Refining a Minibinder Against a Glycosyltransferase Family 92 Protein

The target is a glycosyltransferase family 92 protein from the mussel Dreissena polymorpha; the sequence used may be one domain of it.

Target sequence: MPLHNNYNDSYALVQWIELNRLLGAEKFIVYNYSSASNIGIILDMYKQRNIIEVVQWPIPVNDVHYFGQVAALQDCLYRNKHHSEFVVNEDVDEFIIPQKENISTWAQLIDRLNGGAFIFRNSFYLMTSENKTFYNRSFAEMFHLSTLLMSRRERKLWLHKQRSKYIVRTSKATSLMIHEVPTLPSDARETFMSEDDAIVQHFRNSDEHVSTEQAVADVTIRDKYGQQLIANVQRAWENIKR

Starting binder, 76 residues: MSAKEEQKRAIAKGEEYLEKAARGEKLTSIEYVYIIIKLYAEAETKEDLKKAYEKYKKYLSKEIADFLMSIIETYR

In silico complex, binder last:
Amino acid sequence: MPLHNNYNDSYALVQWIELNRLLGAEKFIVYNYSSASNIGIILDMYKQRNIIEVVQWPIPVNDVHYFGQVAALQDCLYRNKHHSEFVVNEDVDEFIIPQKENISTWAQLIDRLNGGAFIFRNSFYLMTSENKTFYNRSFAEMFHLSTLLMSRRERKLWLHKQRSKYIVRTSKATSLMIHEVPTLPSDARETFMSEDDAIVQHFRNSDEHVSTEQAVADVTIRDKYGQQLIANVQRAWENIKR
Amino acid sequence: MSAKEEQKRAIAKGEEYLEKAARGEKLTSIEYVYIIIKLYAEAETKEDLKKAYEKYKKYLSKEIADFLMSIIETYR
Repeated sequence: MPLHNNYNDSYALVQWIELNRLLGAEKFIVYNYSSASNIGIILDMYKQRNIIEVVQWPIPVNDVHYFGQVAALQDCLYRNKHHSEFVVNEDVDEFIIPQKENISTWAQLIDRLNGGAFIFRNSFYLMTSENKTFYNRSFAEMFHLSTLLMSRRERKLWLHKQRSKYIVRTSKATSLMIHEVPTLPSDARETFMSEDDAIVQHFRNSDEHVSTEQAVADVTIRDKYGQQLIANVQRAWENIKR
Repeated sequence: MSAKEEQKRAIAKGEEYLEKAARGEKLTSIEYVYIIIKLYAEAETKEDLKKAYEKYKKYLSKEIADFLMSIIETYR
């Protein structure tokens, strides 16, 4: 996951790590292009707990953003091929969320599937939050937990490979691209997951390009993970203050 | 096609683009990515990655070569 443009959103970073841990992430690789000093404190705390690895990613400034992003995907794949069965590709504002009530983790989602990569379609959330009460909403507001506060998303998902993200079997892939995994063996192809299985829920800081006329309510994160996310985020911030 | 055969195909693409660079031709971002894939796919250790880098750096722009050296130094 890349951090660029002097990234400085400490609340979003803690939320991203703690929610992905509930989904089954065991280790995070962060490619630090540029970030503010307050982000460095958070990264250091997670490094000391052996949850995160930070790779300094000094891309030449002017012409290589796409190259740097795709290069980071290759590094992540090959650095982890012998240590991890899977790599999950997400941006800091994206979450691959199982939609079925009885499926909570990525392991449960893909357990019996034989694909080399599992591709998920994107839906943007609207920044407008509802007025409804939910468990410990005041904490969510205090710590800017957008995944609990935002409740409406685009009804129509983006087509596969447009804004898709994925989970990939490290033993099967030779290369990774941003929205697809094109170099897989014939016996372990891309599996295009349905919206009923899981959605990339995308919590961007802007409603630009998001259609409000076709929005639907979706509080899956709140219902499945809300209580534990709040507890874990609270614990994380207590550790950071120390 | 097997995972090993896909790896061989990716390495061959990286070799093709290195030859393009050696001829003095300008590479696109994706062509540079295939060179990186070749470097990682051929290496079993950090030392292998360094050896491959030293062999190929003369065919790369200074900017790309410096970037590759910096990421190799962080490889574990």

Every structure and every outcome described here was computed; none of these binders was made or tested, so all statements about binding are predictions.

The first round tried Tyr40Phe, on the binder's second helix, with the starting design as the baseline. The edit was predicted to be neutral, and the baseline stayed as it was. Tyr40 had hydrogen-bonded to the target's Asp75 and packed against Asp75 and Tyr78. Phe40 kept the packing and added Gln74, but without a hydroxyl it could not keep the hydrogen bond. The binder's Tyr75 formed one to Asp75 instead, which may have offset the loss.

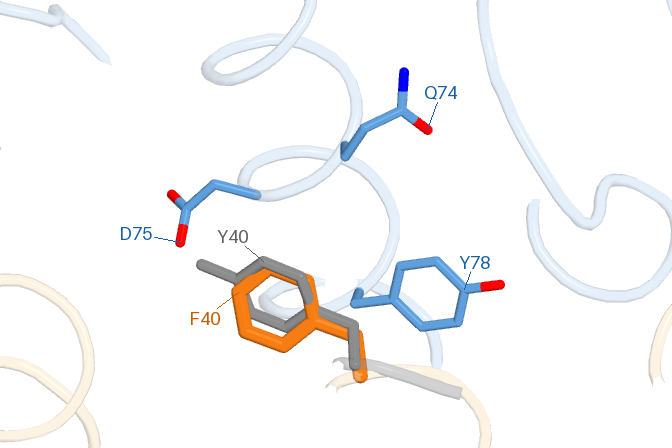
Tyr40Phe, with the old side chain in gray, the new one in orange and target residues Gln74, Asp75 and Tyr78 in blue. Each close-up shows one of several predicted models, with close polar atoms joined by dashes; the text counts only contacts that most of the models share.

The second round's edit was Ile37Trp, also on helix 2. It scored far below the baseline and was dropped. Ile37 had packed on the target's Gln74 and Ser175, whereas the tryptophan variant gave no binding pose that could be trusted. The likely reason is size: tryptophan is much larger than isoleucine, and this spot may lack room for it.

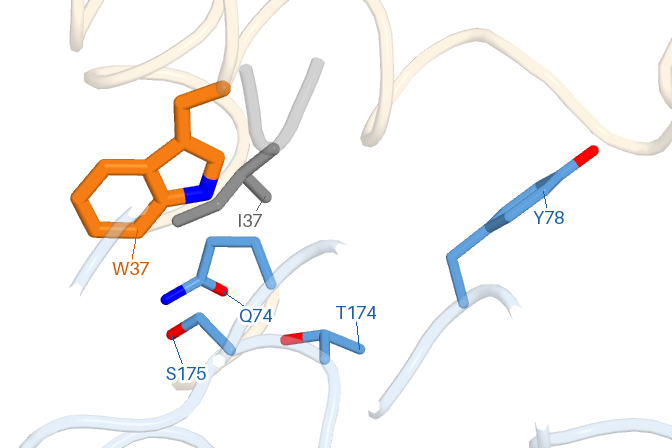
Ile37Trp, shown with target residues Gln74, Tyr78, Thr174 and Ser175.

Next came Ala41Gly, one helical turn beyond Ile37. It was predicted to bind more weakly, so alanine was kept. Ala41 had packed on the target's Tyr78, and glycine hardly reached that ring. Losing the methyl group removed a small nonpolar contact, and glycine also tends to loosen a helix; either could have contributed.

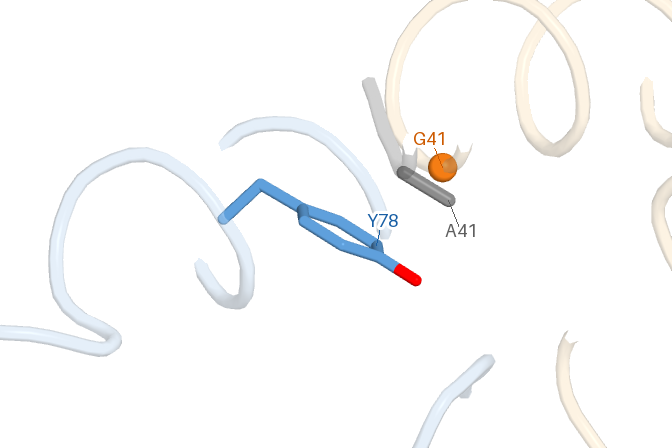
Ala41Gly, shown with target residue Tyr78.

The fourth round tested Tyr75Val, in the loop near the binder's C-terminus. The result was a predicted loss, and the baseline did not change. Tyr75 had packed on the target's Arg79; Val75 packed on Tyr78 instead. Binder residues Gln7 and Leu49 gained contacts with Thr174 and Tyr78, while Ser29, Val33 and Ala41 lost contacts with Tyr66, Gln74 and Tyr78. Valine offers neither an aromatic ring nor a hydroxyl, and this edit cannot tell which was missed.

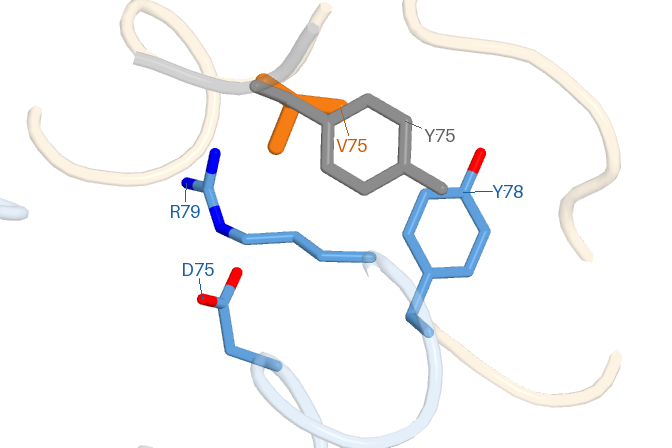
Tyr75Val, shown with target residues Asp75, Tyr78 and Arg79.

In the fifth round, Tyr32Phe removed a single hydroxyl from the middle of helix 2. The edit was predicted to destabilize the complex and was not kept. Both side chains packed on the target's Phe67, but with phenylalanine in place, the binder's own Ile36 and Phe67 lost their contacts with that target residue, and Ile37 gained one with Tyr78. The hydroxyl had no recorded bond to the target, so the contacts show a shift without explaining its cause.

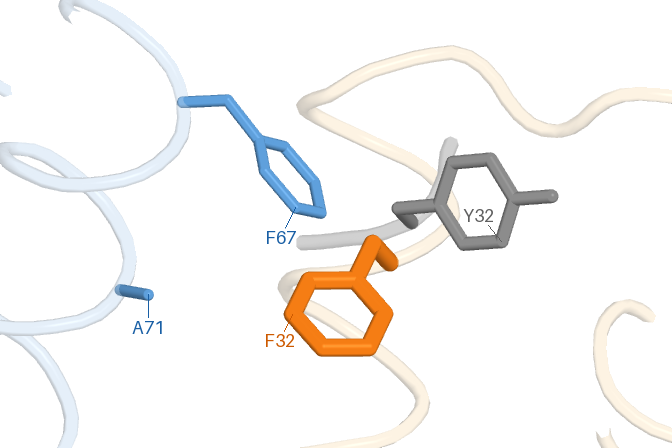
Tyr32Phe, shown with target residues Phe67 and Ala71.

Position 41 was edited again in the sixth round, this time as Ala41Tyr. It scored below the baseline, and alanine remained. Instead of packing on the target's Tyr78, Tyr41 hydrogen-bonded to Asp63 and packed on Asp63 and Val64, in a different overall pose. The new side chain found partners, but probably only because its bulk did not suit the original arrangement.

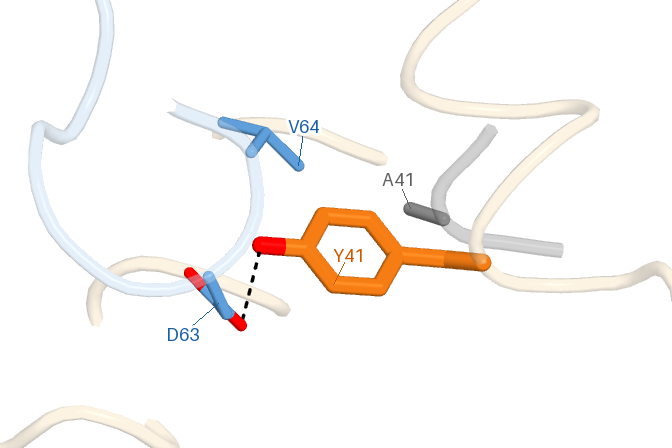
Ala41Tyr, with the old binder laid onto the new pose and target residues Asp63 and Val64.

The seventh round turned to helix 1 with Glu6Arg. The edit was predicted to be strongly deleterious, and it was set aside. Glu6 had made only slight contact with the target's Thr174, Thr183, Leu184 and Pro185, yet the arginine variant produced no reliable pose. The edit swaps a negative charge for a positive one near the target's Lys172, so repulsion is a plausible, though unproven, reason.

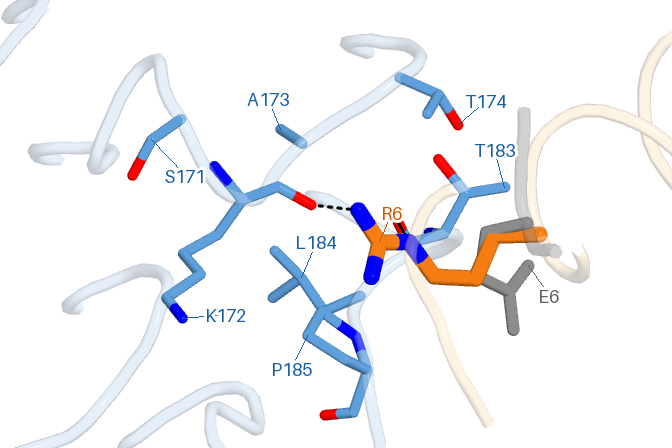
Glu6Arg, shown with target residues Ser171, Lys172, Ala173, Thr174, Thr183, Leu184 and Pro185.

Ala41Met was the edit of the eighth round. It was predicted to bind much more weakly, leaving the baseline in place. The modest packing of Ala41 on the target's Tyr78 was replaced by a model without a dependable pose. Methionine is flexible and nonpolar, but it is considerably longer than alanine, and that extra length may have been too much here.

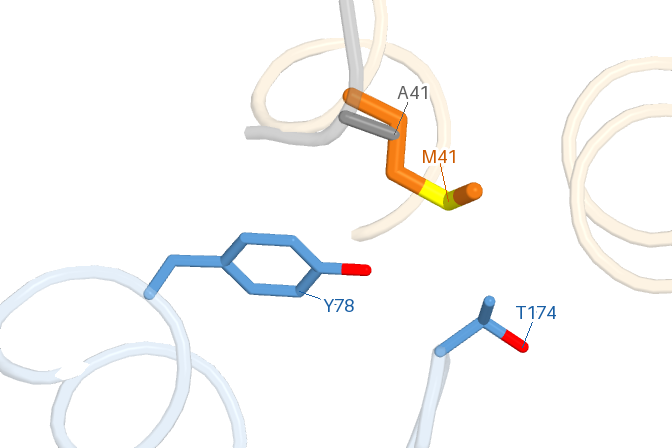
Ala41Met, shown with target residues Tyr78 and Thr174.

The ninth round tried Phe67Asn on helix 4 of the binder. A large predicted loss followed, and phenylalanine stayed. The binder's Phe67 had packed on Trp57, Pro58, Ile59, Pro60 and Phe67 of the target; with asparagine, no pose could be assigned with confidence. A small polar side chain is a poor substitute for an aromatic ring among so many nonpolar neighbors.

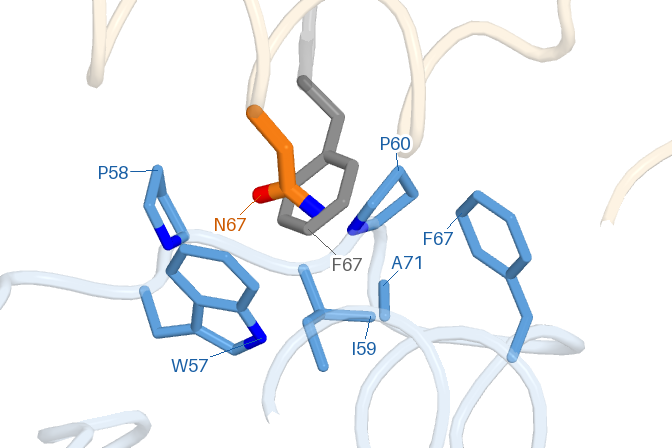
Phe67Asn, laid onto the earlier design's pose, with target residues Trp57, Pro58, Ile59, Pro60, Phe67 and Ala71.

In the tenth round the edit was Gln7Glu, on helix 1. It was predicted to stabilize the complex, and Glu7 was carried forward into a new baseline. The contacts say little about why: both glutamine and glutamate only grazed the target's Thr174. The edit adds a negative charge at almost unchanged size, but no recorded partner accounts for the benefit.

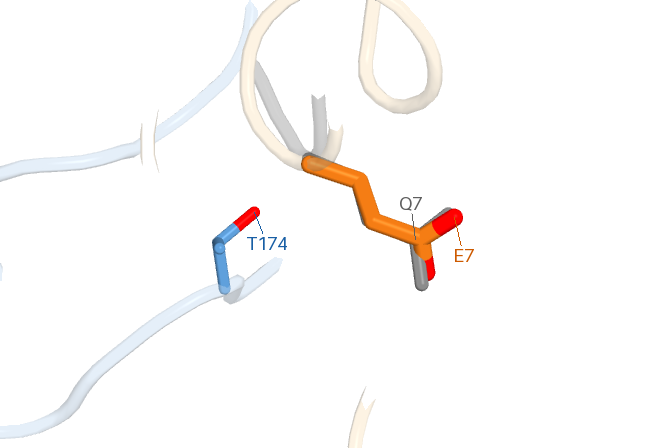
Gln7Glu, shown with target residue Thr174.

The eleventh round repeated Glu6Arg, now beside Glu7. It again scored far below the baseline and was rejected. As before, the light contacts of Glu6 with Thr174, Thr183, Leu184 and Pro185 of the target gave way to a model with no trustworthy pose. The added negative charge next door did not rescue arginine, which fits the idea that a positive charge is unwelcome here.

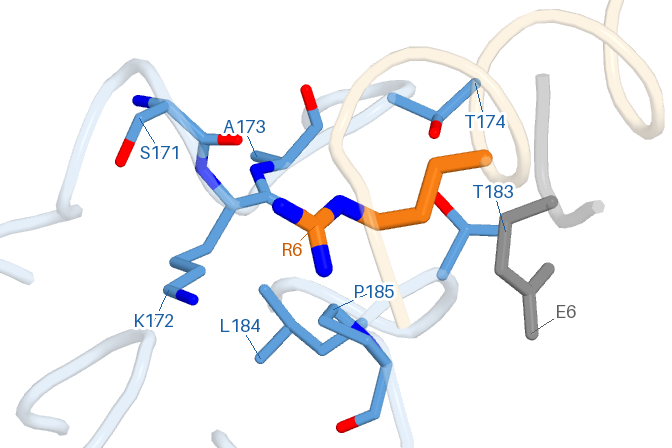
Glu6Arg, laid onto the earlier design's pose, with target residues Ser171, Lys172, Ala173, Thr174, Thr183, Leu184 and Pro185.

The twelfth round made Ile71Ala, near the end of helix 4. This brought a predicted gain, and Ala71 joined the baseline. Ile71 had packed on the target's Trp57; at Ala71 the backbone hydrogen-bonded to Arg79 instead. Elsewhere, the side chains of Ser70 and Tyr75 formed hydrogen bonds to the backbone of the target's Gln56 and Tyr78, while the binder's Phe67 gave up its contact with Pro60. The smaller side chain may have allowed these polar contacts, at the price of some nonpolar packing.

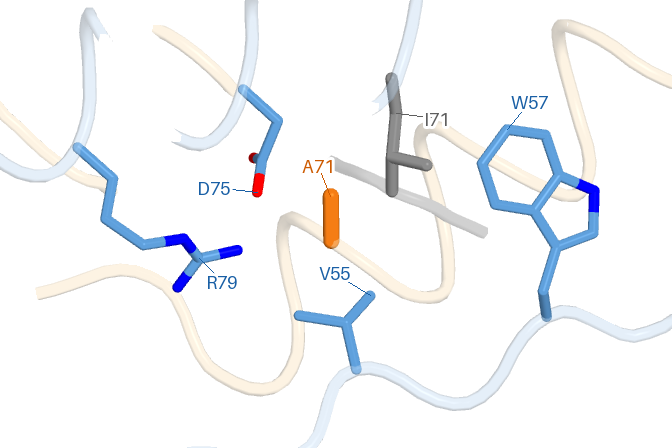
Ile71Ala, shown with target residues Val55, Trp57, Asp75 and Arg79.

Glu42Asp, on helix 2, was the edit of the thirteenth round. It was predicted to be strongly deleterious, so Glu42 was retained. Neither residue had a lasting contact with the target, and the only recorded change was that the binder's Phe67 lost its packing on the target's Ala71. The charge was the same and the side chain only slightly shorter; the contacts do not explain so large a drop.

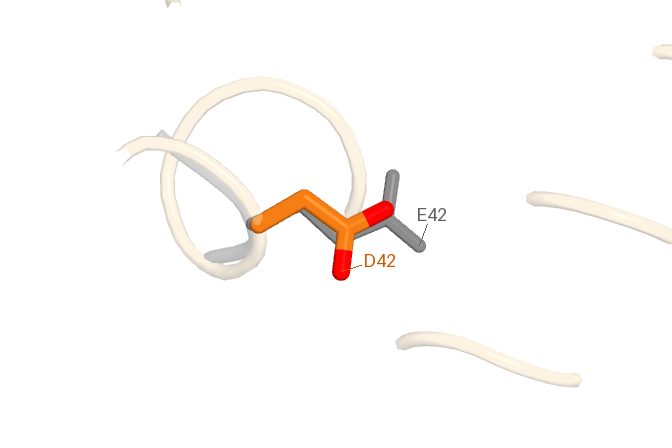
Glu42Asp, with no target residue close enough to be drawn.

The fourteenth round replaced a charged residue with a nonpolar one on helix 4, Glu63Leu. The prediction was essentially level with the baseline, which therefore stood. Glu63 had no lasting contact with the target in this baseline, whereas Leu63 packed on Ile59 and Val64. The added nonpolar contact evidently brought no net advantage, perhaps because leucine remained partly exposed to water.

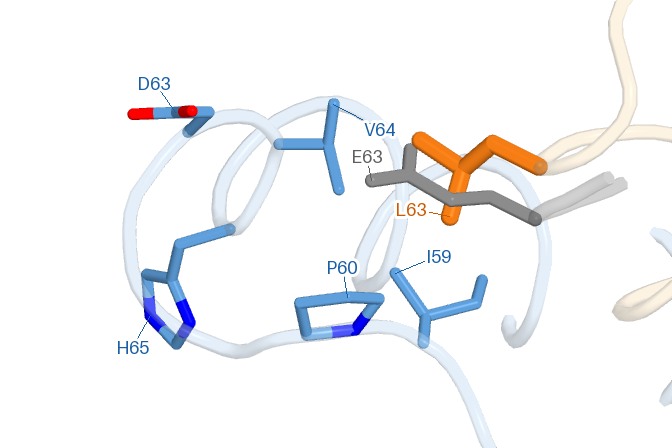
Glu63Leu, shown with target residues Ile59, Pro60, Asp63, Val64 and His65.

The fifteenth round's edit was Arg76Pro, at the binder's C-terminus. It scored above the baseline and was kept. Arg76 had formed a salt bridge with the target's Glu53 and packed on His83, but it also sat close to Lys27, another positive charge. Pro76 packed on Arg79 instead. Relief from repulsion may have outweighed the lost salt bridge.

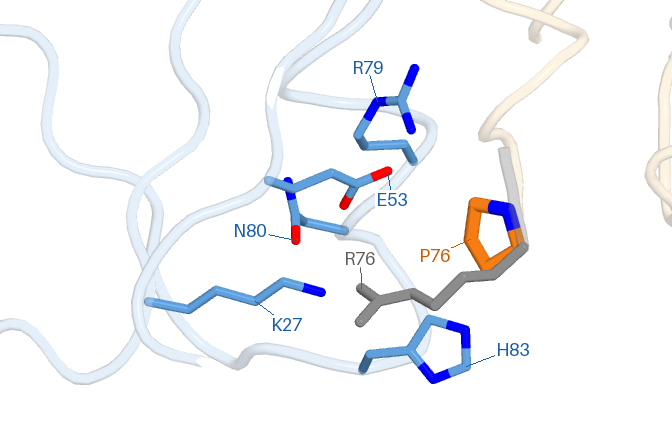
Arg76Pro, shown with target residues Lys27, Glu53, Arg79, Asn80 and His83.

The sixteenth round returned isoleucine to position 71 as Ala71Ile. The edit was predicted to weaken binding, and Ala71 was kept. Ile71 packed on the target's Trp57 again, but the backbone hydrogen bond to Arg79 disappeared. The binder's Tyr40 and Phe67 gained packing on Gln74 and Pro60, which did not make up the difference. This agrees with the earlier exchange: more nonpolar contact here did not mean a better prediction.

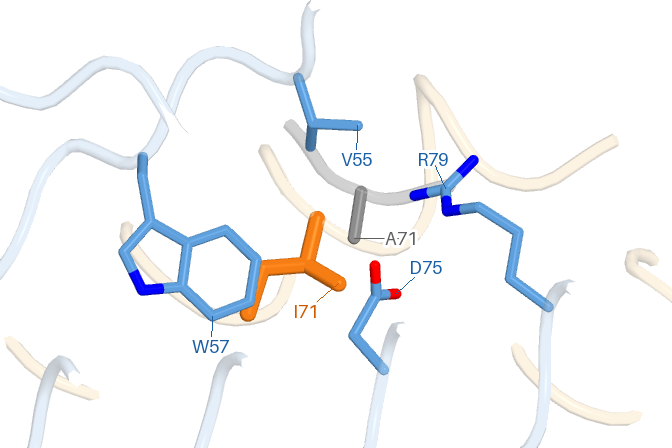
Ala71Ile, shown with target residues Val55, Trp57, Asp75 and Arg79.

The best design overall was the baseline left by these rounds, the starting binder with Gln7Glu + Ile71Ala + Arg76Pro. It was predicted to bind far more tightly than the start, with a confident interface.

Final binder: MSAKEEEKRAIAKGEEYLEKAARGEKLTSIEYVYIIIKLYAEAETKEDLKKAYEKYKKYLSKEIADFLMSAIETYP

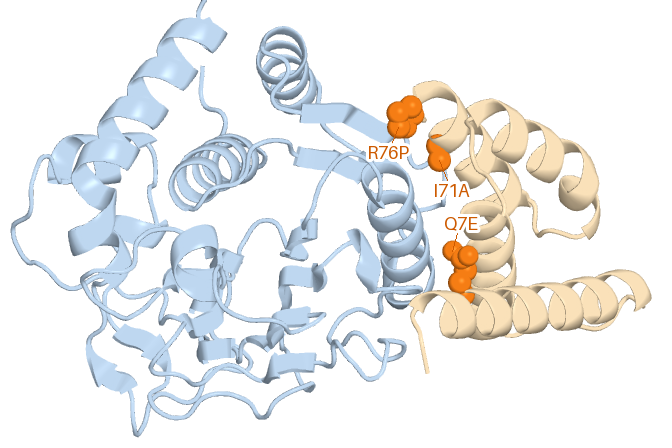
The whole final complex, with the target in pale blue, the binder in pale orange and the side chains that differ from the start as orange spheres.

Taken together, the predictions favor a binder that sets a nonpolar helical face against the target's Phe67, Val70 and Ala71, and an aromatic ring against Trp57. Binder Phe67 fills that second role, and asparagine could not replace it. On helix 2, the predictions favor tyrosine over phenylalanine at position 32, isoleucine over tryptophan at 37, and alanine at 41, where glycine, tyrosine and methionine all did worse. Position 40 needs an aromatic ring near Asp75 and Tyr78, as far as was tested, and tolerates the loss of its hydroxyl. Near the C-terminus, Arg79 is best met by a small residue at 71, tyrosine rather than valine at 75, and proline rather than arginine at 76. On helix 1, glutamate is favored at 6 and 7, though the reason at 7 is unclear. Position 63 accepts either glutamate or leucine, while Glu42 should be left alone despite its lack of target contacts. What to avoid is a positive charge at position 6 or 76, bulk at 37 or 41, and the assumption that added nonpolar contact must help.